User: The target is eukaryotic translation elongation factor 1 from Echinococcus, possibly just one domain of it.

Target sequence: MVSADLETLNILSLENPSLRATNDYEKALTYQYLEWKQKFVGFSGNKANQKSQLTALSEDLMSRVFLTGNSLKGIDIVIARCIEDHLFGMSFDEKEKLCGALRWYTLVQKLYPSLMFVPFQRTKIY

Starting binder: SSYSEEEIKEIAKELIEIFKKFKNIKEFKEYAKKNKAKFAKYRLTFAQLLFIFVAFKYEGSEEARELIKSYLS

Predicted complex (target, then binder):
């Protein structure tokens, strides 16, 4: 699982060197979020546990622009790809509880447009 | 760094015994943040400490020892 994702990260870095983790902290956080992904995927079919993992992710992103700091890295794309369908399927009220993750996802998607667009605006007429 | 080769070996032994107690990076990271004084004596940055743990978990004890030696030499 982690080894396949490390291959994906390497491919992304070869295509765009700016996506490569450049220091020990960025590398350590990359592995931390690969572990997060493994756990999230392992909860397939368990919506409560997956929502709990998304809540933890969103809390982390309240204090950082991207998963490893101030620059977009391959791990941002890998995690965004992992959760795009889950975010797309959420109601506005569910997304509102994940505002850190939704702000982050929207930014990553704008920078890497092959990701699915996920609406995060009130659909109600005021 | 002023560590002797023997001191580096002892530091590596101590860190590896601590690392064995944690199942994932997030657990170790939070422990290390709460216990900064415990780790301050090793003269490693927080980033270095975390990446040594990653090396231990994904490459093994020998890779962790080599990385510790690299940082402290």
């Amino acid at each position: 699982m982690v080894s396949a994702d490390l291959e994906t990260l390497n491919i992304l870095s070869l295509e765009n060197p700016s996506l490569r983790a450049t220091n020990d902290y960025e590398k350590a956080l990359t592995y931390q979020y690969l572990e997060w992904k493994q756990k999230f995927v392992g909860f397939s079919g368990n919506k409560a546990n997956q929502k709990s993992q998304l809540t933890a992710l969103s809390e982390d992103l309240m204090s950082r622009v991207f998963l490893t700091g101030n620059s977009l890295k391959g791990i941002d794309i890998v995690i965004a790809r992992c959760i795009e369908d889950h975010l797309f399927g959420m109601s506005f009220d569910e997304k509102e509880k994940l505002c850190g993750a939704l702000r982050w996802y929207t930014l990553v998607q704008k920078l890497y447009p092959s990701l699915m667009f996920v609406p995060f605006q009130r659909t109600k007429i005021y | 760094s002023s560590y002797s080769e023997e001191e580096i070996k002892e530091i590596a032994k101590e860190l590896i015994e601590i690392f064995k107690k944690f199942k994932n990076i997030k657990e170790f990271k939070e422990y290390a943040k709460k216990n900064k004084a415990k780790f301050a004596k090793y003269r490693l940055t927080f980033a270095q400490l975390l990446f040594i743990f990653v090396a231990f978990k994904y490459e093994g004890s020998e890779e962790a020892r080599e990385l510790i030696k690299s940082y402290l030499s």

Expert: All structures and outcomes here are computational, coming from predictions rather than from an assay.

User: Consider L to A at position 50 of the binder, where leucine rests against target Y25 and A28. Is it worth it?

Expert: Probably not; binding is predicted to fall sharply. The mutant has no reliable placement on the target. Alanine likely leaves a hollow where leucine supplies buried hydrophobic surface.

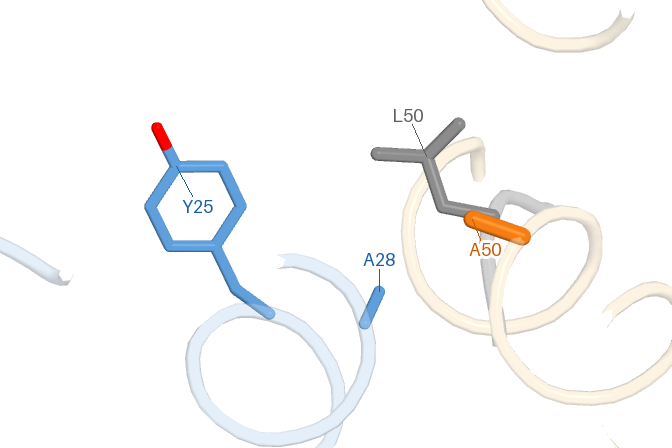
L to A at position 50 beside target Y25 and A28, with the old side chain gray, the new one orange and target residues blue. Dashes in these pictures mark polar contacts in a single prediction; a bond that most other predictions lack is treated as absent in the text.

User: Next are K to Y at position 29 and F to W at position 46. Binder K29 hydrogen-bonds to target Q32 and lies near the like-charged R64, while binder F46 contacts target Y25. Good idea or bad?

Expert: Bad idea; predicted binding drops. The binder docks differently, with both new rings against target C99. Its Y29 also meets target M62, and W46 contacts target E96 with a backbone hydrogen bond. The added bulk may not fit the original site.

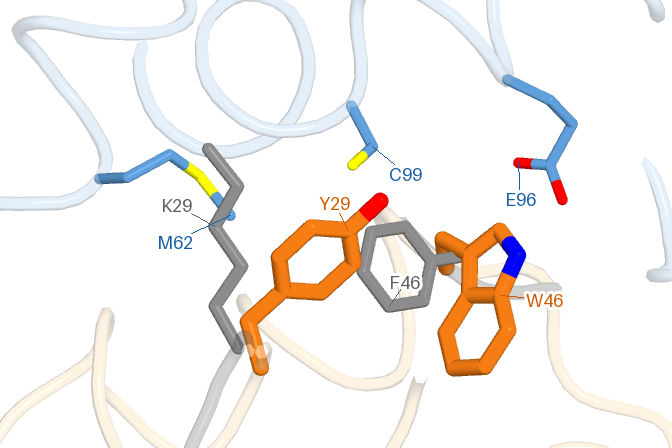
The mutations at 29 and 46 near target M62, E96 and C99, with the old binder laid onto the new pose.

User: From those same contacts, do K to R at position 29 and F to L at position 46 make the association less stable?

Expert: Yes, it is predicted to be less stable. Binder R29 hydrogen-bonds to target Y25 instead of Q32, touches L29 and stays near R64. Binder L46 makes no lasting contact, perhaps lacking phenylalanine's reach. Either mutation could be responsible.

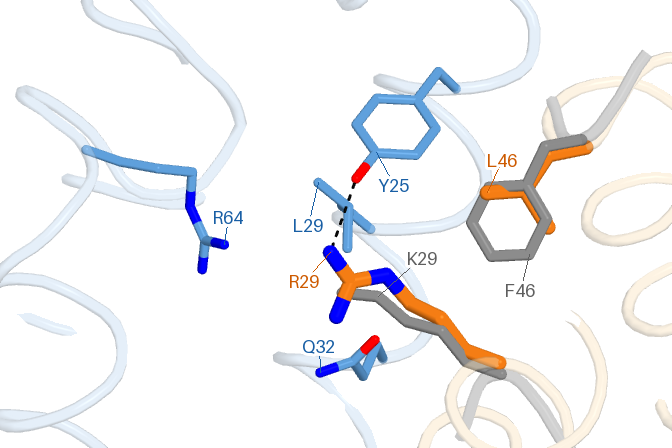
K to R at position 29 and F to L at position 46, with target Y25, L29, Q32 and R64.

User: Is K to Q at position 29 worthwhile with F to R at position 51? The lysine bonds to target Q32, and the phenylalanine lies against target D24 and K27.

Expert: Probably not; a large loss of binding is expected, and no dependable complex emerges. Arginine might suit target D24, but it removes a ring and brings positive charge toward K27. Glutamine's share is unknown.

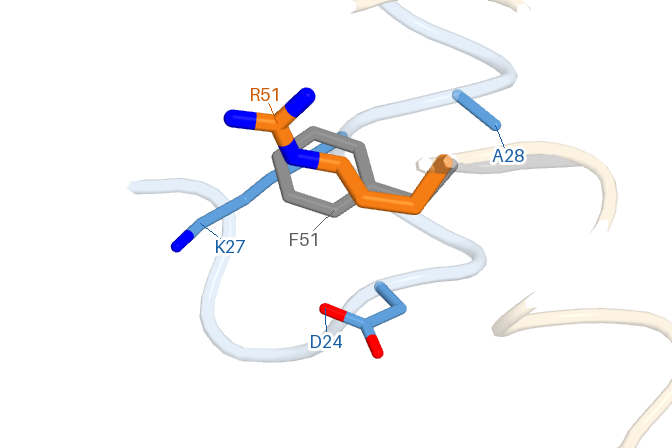
F to R at position 51, with target D24, K27 and A28.

User: Binder Y71 hydrogen-bonds to target D24. Is Y to N at position 71 a good idea?

Expert: Good idea; predicted affinity rises, and this mutant becomes the parent sequence. The asparagine has no consistent contact with the target, so the old bond appears dispensable. The contacts don't explain the gain.

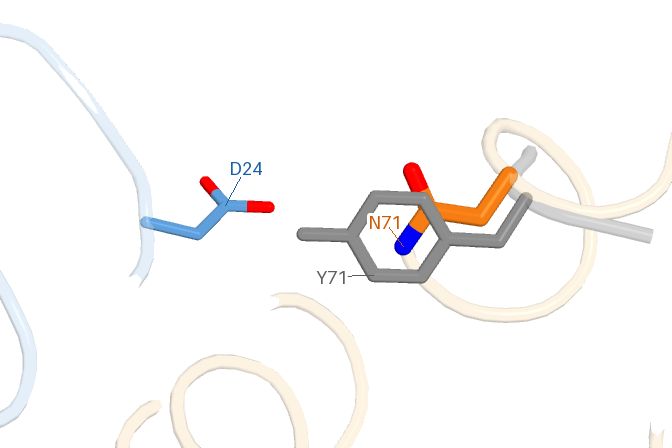
Y to N at position 71, with target D24.

User: Do K to E at position 29 and Y to H at position 58 destabilize the complex? Binder K29 bonds to target Q32, while binder Y58 touches target V2, Y31 and E35, hydrogen-bonding to the last.

Expert: Yes, the modelled association is far less stable, and the binder shifts. Its E29 forms a salt bridge with target K27 and hydrogen-bonds to Y31, while its H58 bonds to target D24 and touches Y25. Binder I25 loses its backbone bond to target E35, and binder K26 and F46 leave target Q32 and Y25. The new polar contacts apparently cannot compensate.

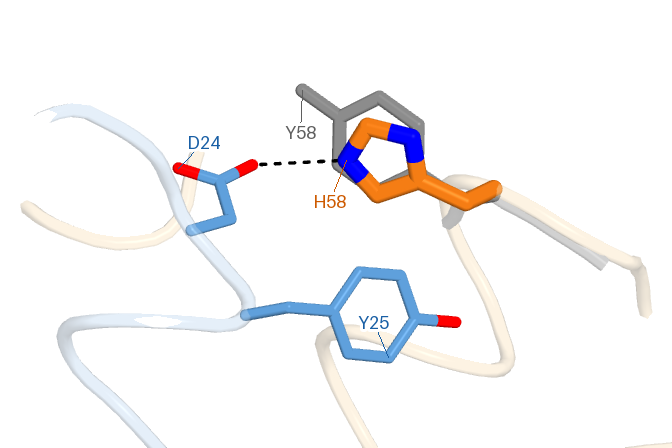
Y to H at position 58 near target D24 and Y25, with the old binder laid onto the new pose.

User: Is L to V at position 50 worth trying with V to W at position 54? Both old residues touch target A28, with L50 also on target Y25 and V54 on target Y31.

Expert: Probably not; predicted binding falls steeply, with no convincing docking. Target A28 is small and likely lets the helices approach closely, so tryptophan may crowd them while valine underfills the leucine's space.

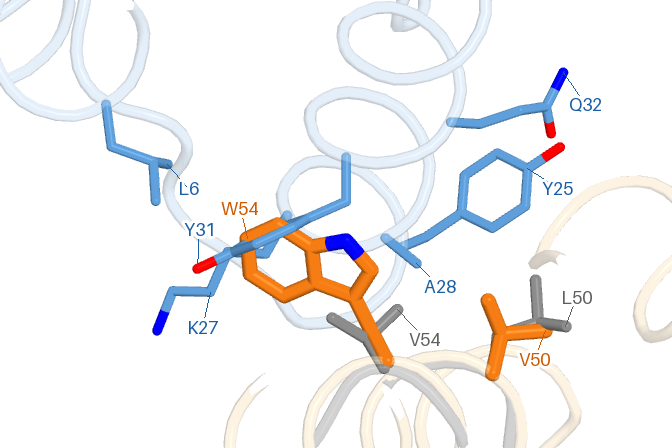
The mutations at 50 and 54, laid onto the parent's pose near target Y25, A28 and Y31.

User: What about Y to D at position 58 alone, replacing the ring against target V2, Y31 and E35? Good or bad?

Expert: Bad; computed binding drops a long way, and the binder's position becomes uncertain. Aspartate gives up the aromatic surface and probably repels target E35, which tyrosine hydrogen-bonds to.

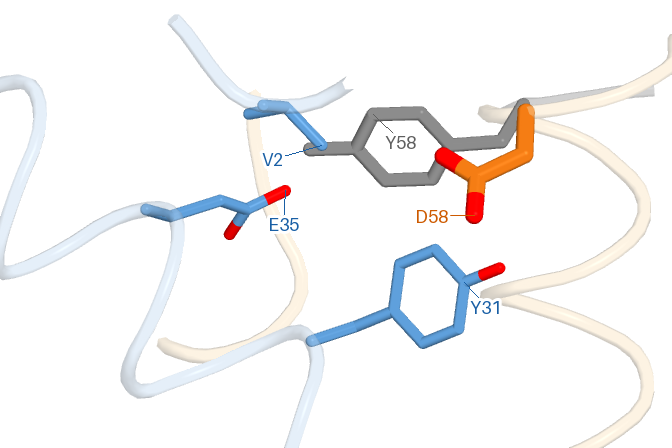
Y to D at position 58, laid onto the parent's pose beside target V2, Y31 and E35.

User: Does Y to M at position 58, on that same patch, loosen the complex when combined with K to H at position 29, the partner of target Q32?

Expert: Yes, association is predicted to be much less stable, and no trustworthy arrangement appears. Methionine is hydrophobic but lacks tyrosine's ring and hydroxyl, which may matter, though histidine could also contribute.

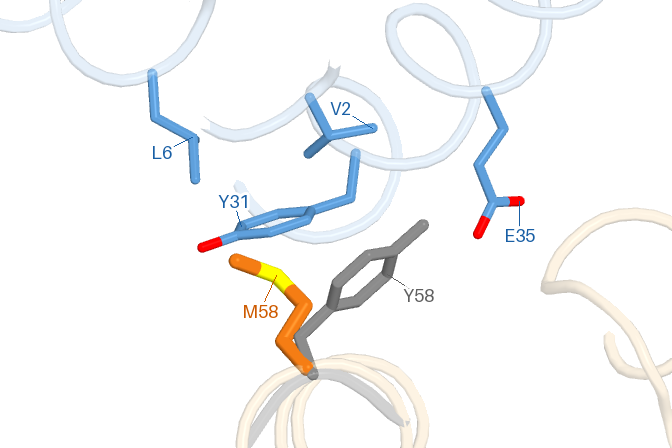
Y to M at position 58, laid onto the parent's pose near target V2, L6, Y31 and E35.

User: Binder F51 sits against target D24 and K27. Is F to K at position 51 worth it?

Expert: Probably not; expect a large fall in binding. The prediction settles on no clear complex. This single mutation suggests that a flat ring suits the spot better than a flexible positive chain, despite the nearby aspartate.

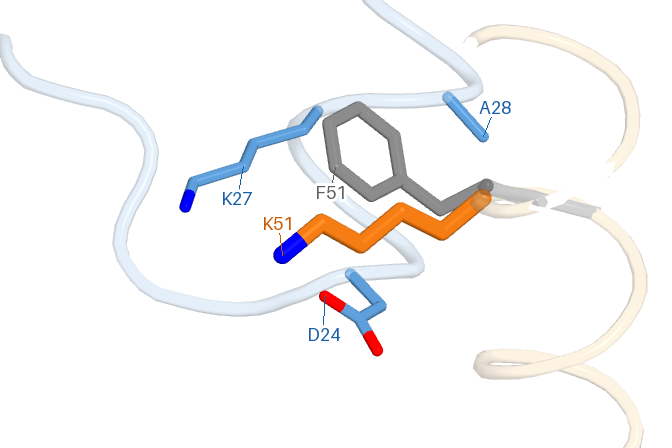
F to K at position 51, laid onto the parent's pose beside target D24, K27 and A28.

User: Are N to H at position 24 and Y to W at position 58 a good idea? Binder N24, in a loop, grazes target E35, and binder Y58 covers target V2, Y31 and E35.

Expert: Bad idea; modelled affinity declines. Histidine still only brushes E35, and tryptophan keeps just Y31. Binder K26 gains a salt bridge with target D60 and binder F51 reaches target A28, but these seemingly don't make up for tyrosine's lost contacts and hydrogen bond.

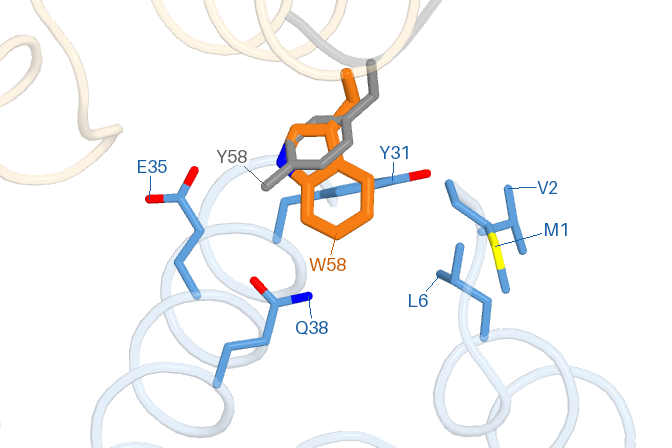
Y to W at position 58, with target residues including V2, Y31 and E35.

User: Do I to G at position 25 and F to R at position 51 weaken the association? Binder I25 contacts target Y31, Q32 and E35, with a backbone hydrogen bond to E35. Binder F51 contacts target D24 and K27.

Expert: Yes, greatly, according to the prediction, which yields no credible docking. Glycine removes a hydrophobic side chain and may loosen its helix, but the arginine alone might account for the loss.

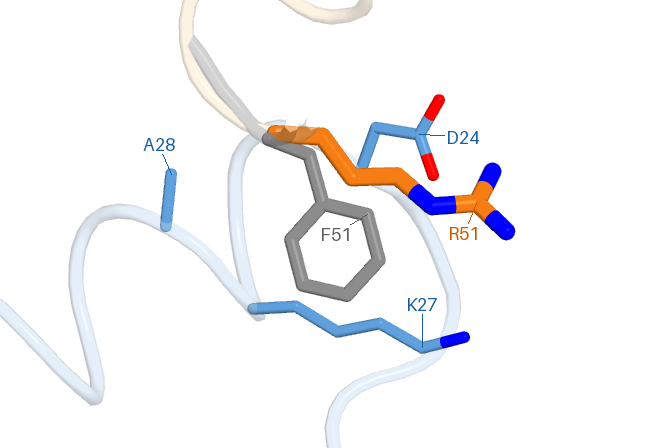
F to R at position 51, laid onto the parent's pose near target D24, K27 and A28.

User: Is N to T at position 24 worthwhile with F to Y at position 51? The asparagine skims target E35, and the phenylalanine meets target D24 and K27.

Expert: Probably, yes. A gain in binding is predicted, and both mutations enter the parent sequence. The contacts stay much the same. Tyrosine keeps the ring and adds a hydroxyl that may suit its charged neighbours, but threonine could equally be helping.

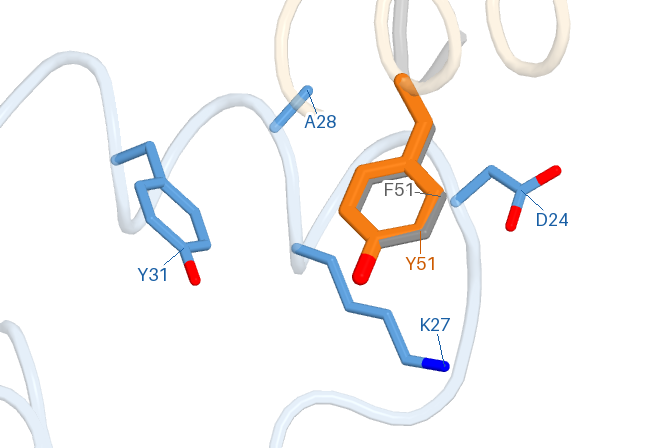
F to Y at position 51, with target D24, K27, A28 and Y31.

User: Now take I to V at position 25 and A to G at position 47. The isoleucine touches target Y31, Q32 and E35, and the alanine target D24 and Y25. Good or bad?

Expert: Good; predicted affinity rises, making this the parent sequence. Valine preserves all three contacts and the backbone bond to E35, while glycine only grazes D24 and Y25. Smaller residues may let the helices seat more snugly, though neither mutation can be credited separately.

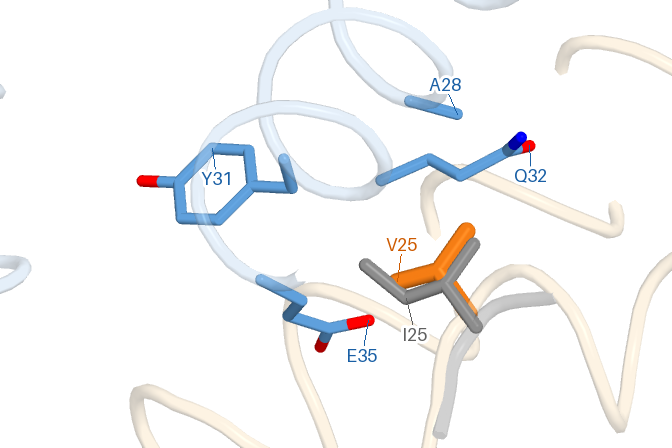
I to V at position 25, with target A28, Y31, Q32 and E35.

User: Binder K57 forms a salt bridge with target E35. Does K to E at position 57 make the association less stable?

Expert: Yes, computed stability falls. The glutamate holds no regular contact with the target. Reversing the charge removes the bridge and likely introduces repulsion from E35.

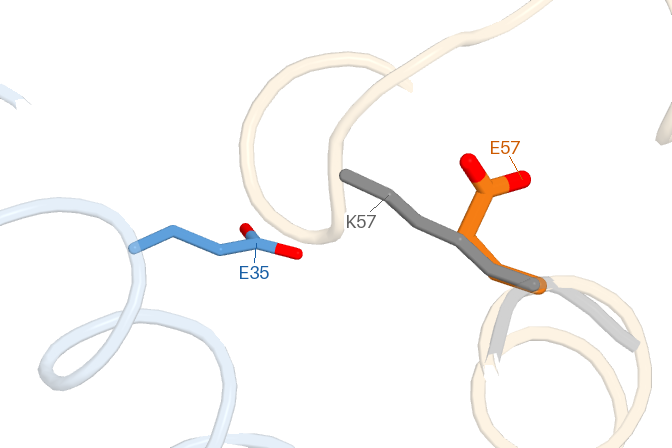
K to E at position 57, with target E35.

User: Is K to I at position 29 worth pairing with G to S at position 47? The lysine bonds to target Q32, and the glycine lightly touches target D24 and Y25.

Expert: Probably not; binding is predicted to weaken. Isoleucine merely brushes target L29 and Q32 and cannot make the side-chain hydrogen bond. Serine presses against D24 and Y25, while binder V25 and F46 lose target Y31 and Y25, respectively. The serine may be nudging the helices apart.

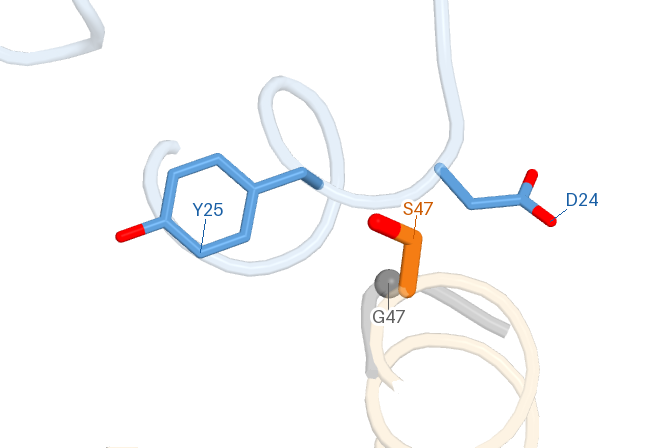
G to S at position 47, with target D24 and Y25.

User: Binder F39, in the third helix, makes no persistent target contact. Is F to L at position 39 good or bad?

Expert: Neither, really. Predicted binding holds steady, and the parent sequence keeps phenylalanine. Leucine also stays off the target, which probably explains the tolerance, although binder K29 now lies near the like-charged target R64.

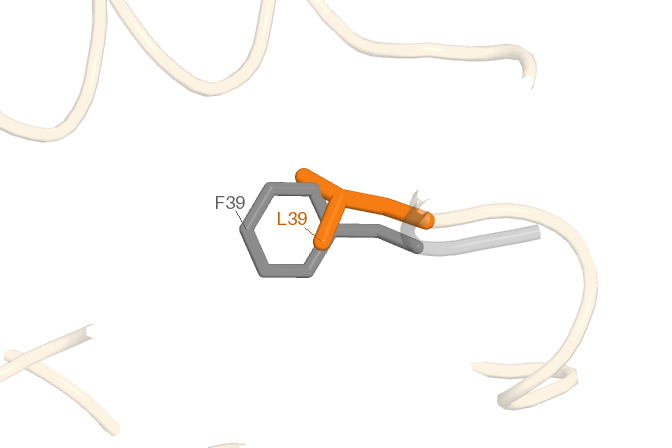
F to L at position 39, with no target residue close enough to draw.

User: Do K to Y at position 26 and Y to K at position 58 destabilize the complex? Binder K26 leans on target Q32, and binder Y58 on target V2, Y31 and E35.

Expert: Yes, the predicted association is far less stable. Binder Y26 still meets Q32, but K58 retains only Y31. Binder K57 loses its bridge to target E35, and binder K29 trades its Q32 bond for contact with target L29. Tyrosine at 58 may help hold those polar pairs in place.

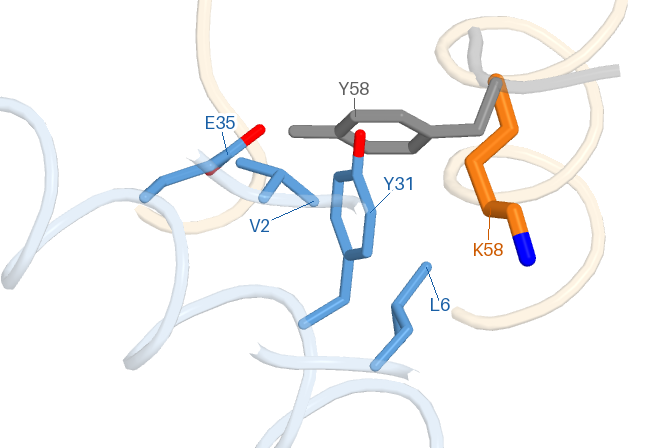
Y to K at position 58, with target V2, L6, Y31 and E35.

User: Are T to V at position 24 and V to L at position 54 worth it? The threonine just reaches target E35, and the valine sits against target A28 and Y31.

Expert: Probably not; a large drop in binding is expected. The binder adopts another orientation, with its V24 off the target and its L54 against target M62, C99 and R103. As with tryptophan, a larger residue at 54 may not fit, though both cases include a second mutation.

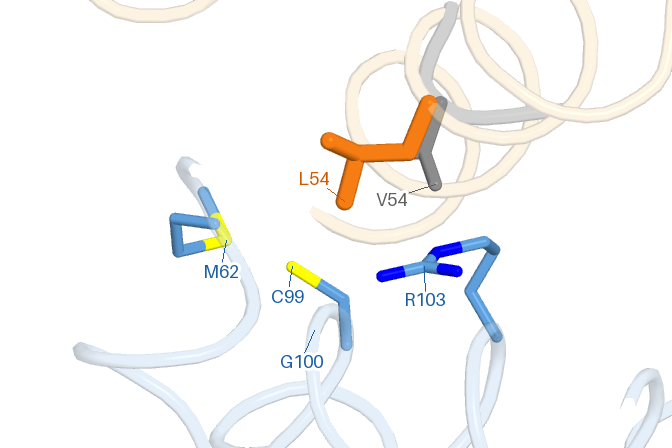
V to L at position 54 near target M62, C99, G100 and R103, with the old binder laid onto the new pose.

User: Which design is best overall?

Expert: The one combining N to T at position 24, I to V at 25, A to G at 47, F to Y at 51 and Y to N at 71. It is predicted to bind far better than the start, with a confidently modelled interface.

Final binder: SSYSEEEIKEIAKELIEIFKKFKTVKEFKEYAKKNKAKFAKYRLTFGQLLYIFVAFKYEGSEEARELIKSNLS

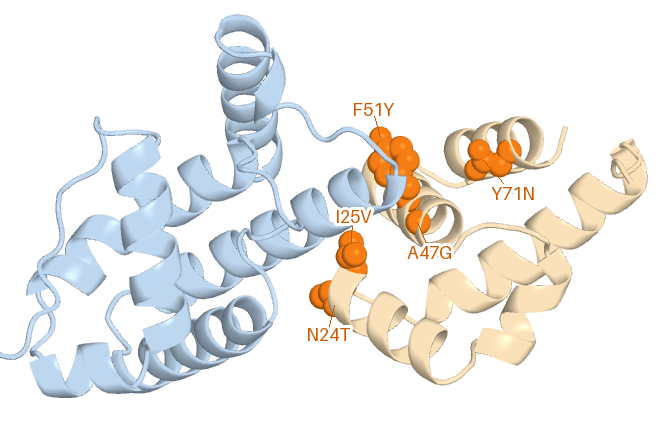
The final complex, with the target pale blue, the binder pale orange and side chains that differ from the start as orange spheres.

User: What does this target want from a binder?

Expert: The predictions favor close packing by the binder's second and fourth helices against the target helix spanning D24 to E35. Binder L50 supplies hydrophobic bulk against target Y25 and A28, flanked by F46 and a compact V54. Position 51 favors an aromatic ring over target D24 and K27. Position 58 favors tyrosine, which covers target V2 and Y31 and hydrogen-bonds to E35.

Target E35 also takes a salt bridge from binder K57 and a backbone bond from binder V25, while target Q32 meets binder K26 and K29. Valine at 25 with glycine at 47 is favored as a pair, and tyrosine at 71 is unnecessary.

The predictions argue against alanine at 50, positive charge at 51 and negative charge at 57 or 58. With less certainty, because the mutations come in pairs, they also discourage enlarging 54 or replacing K29.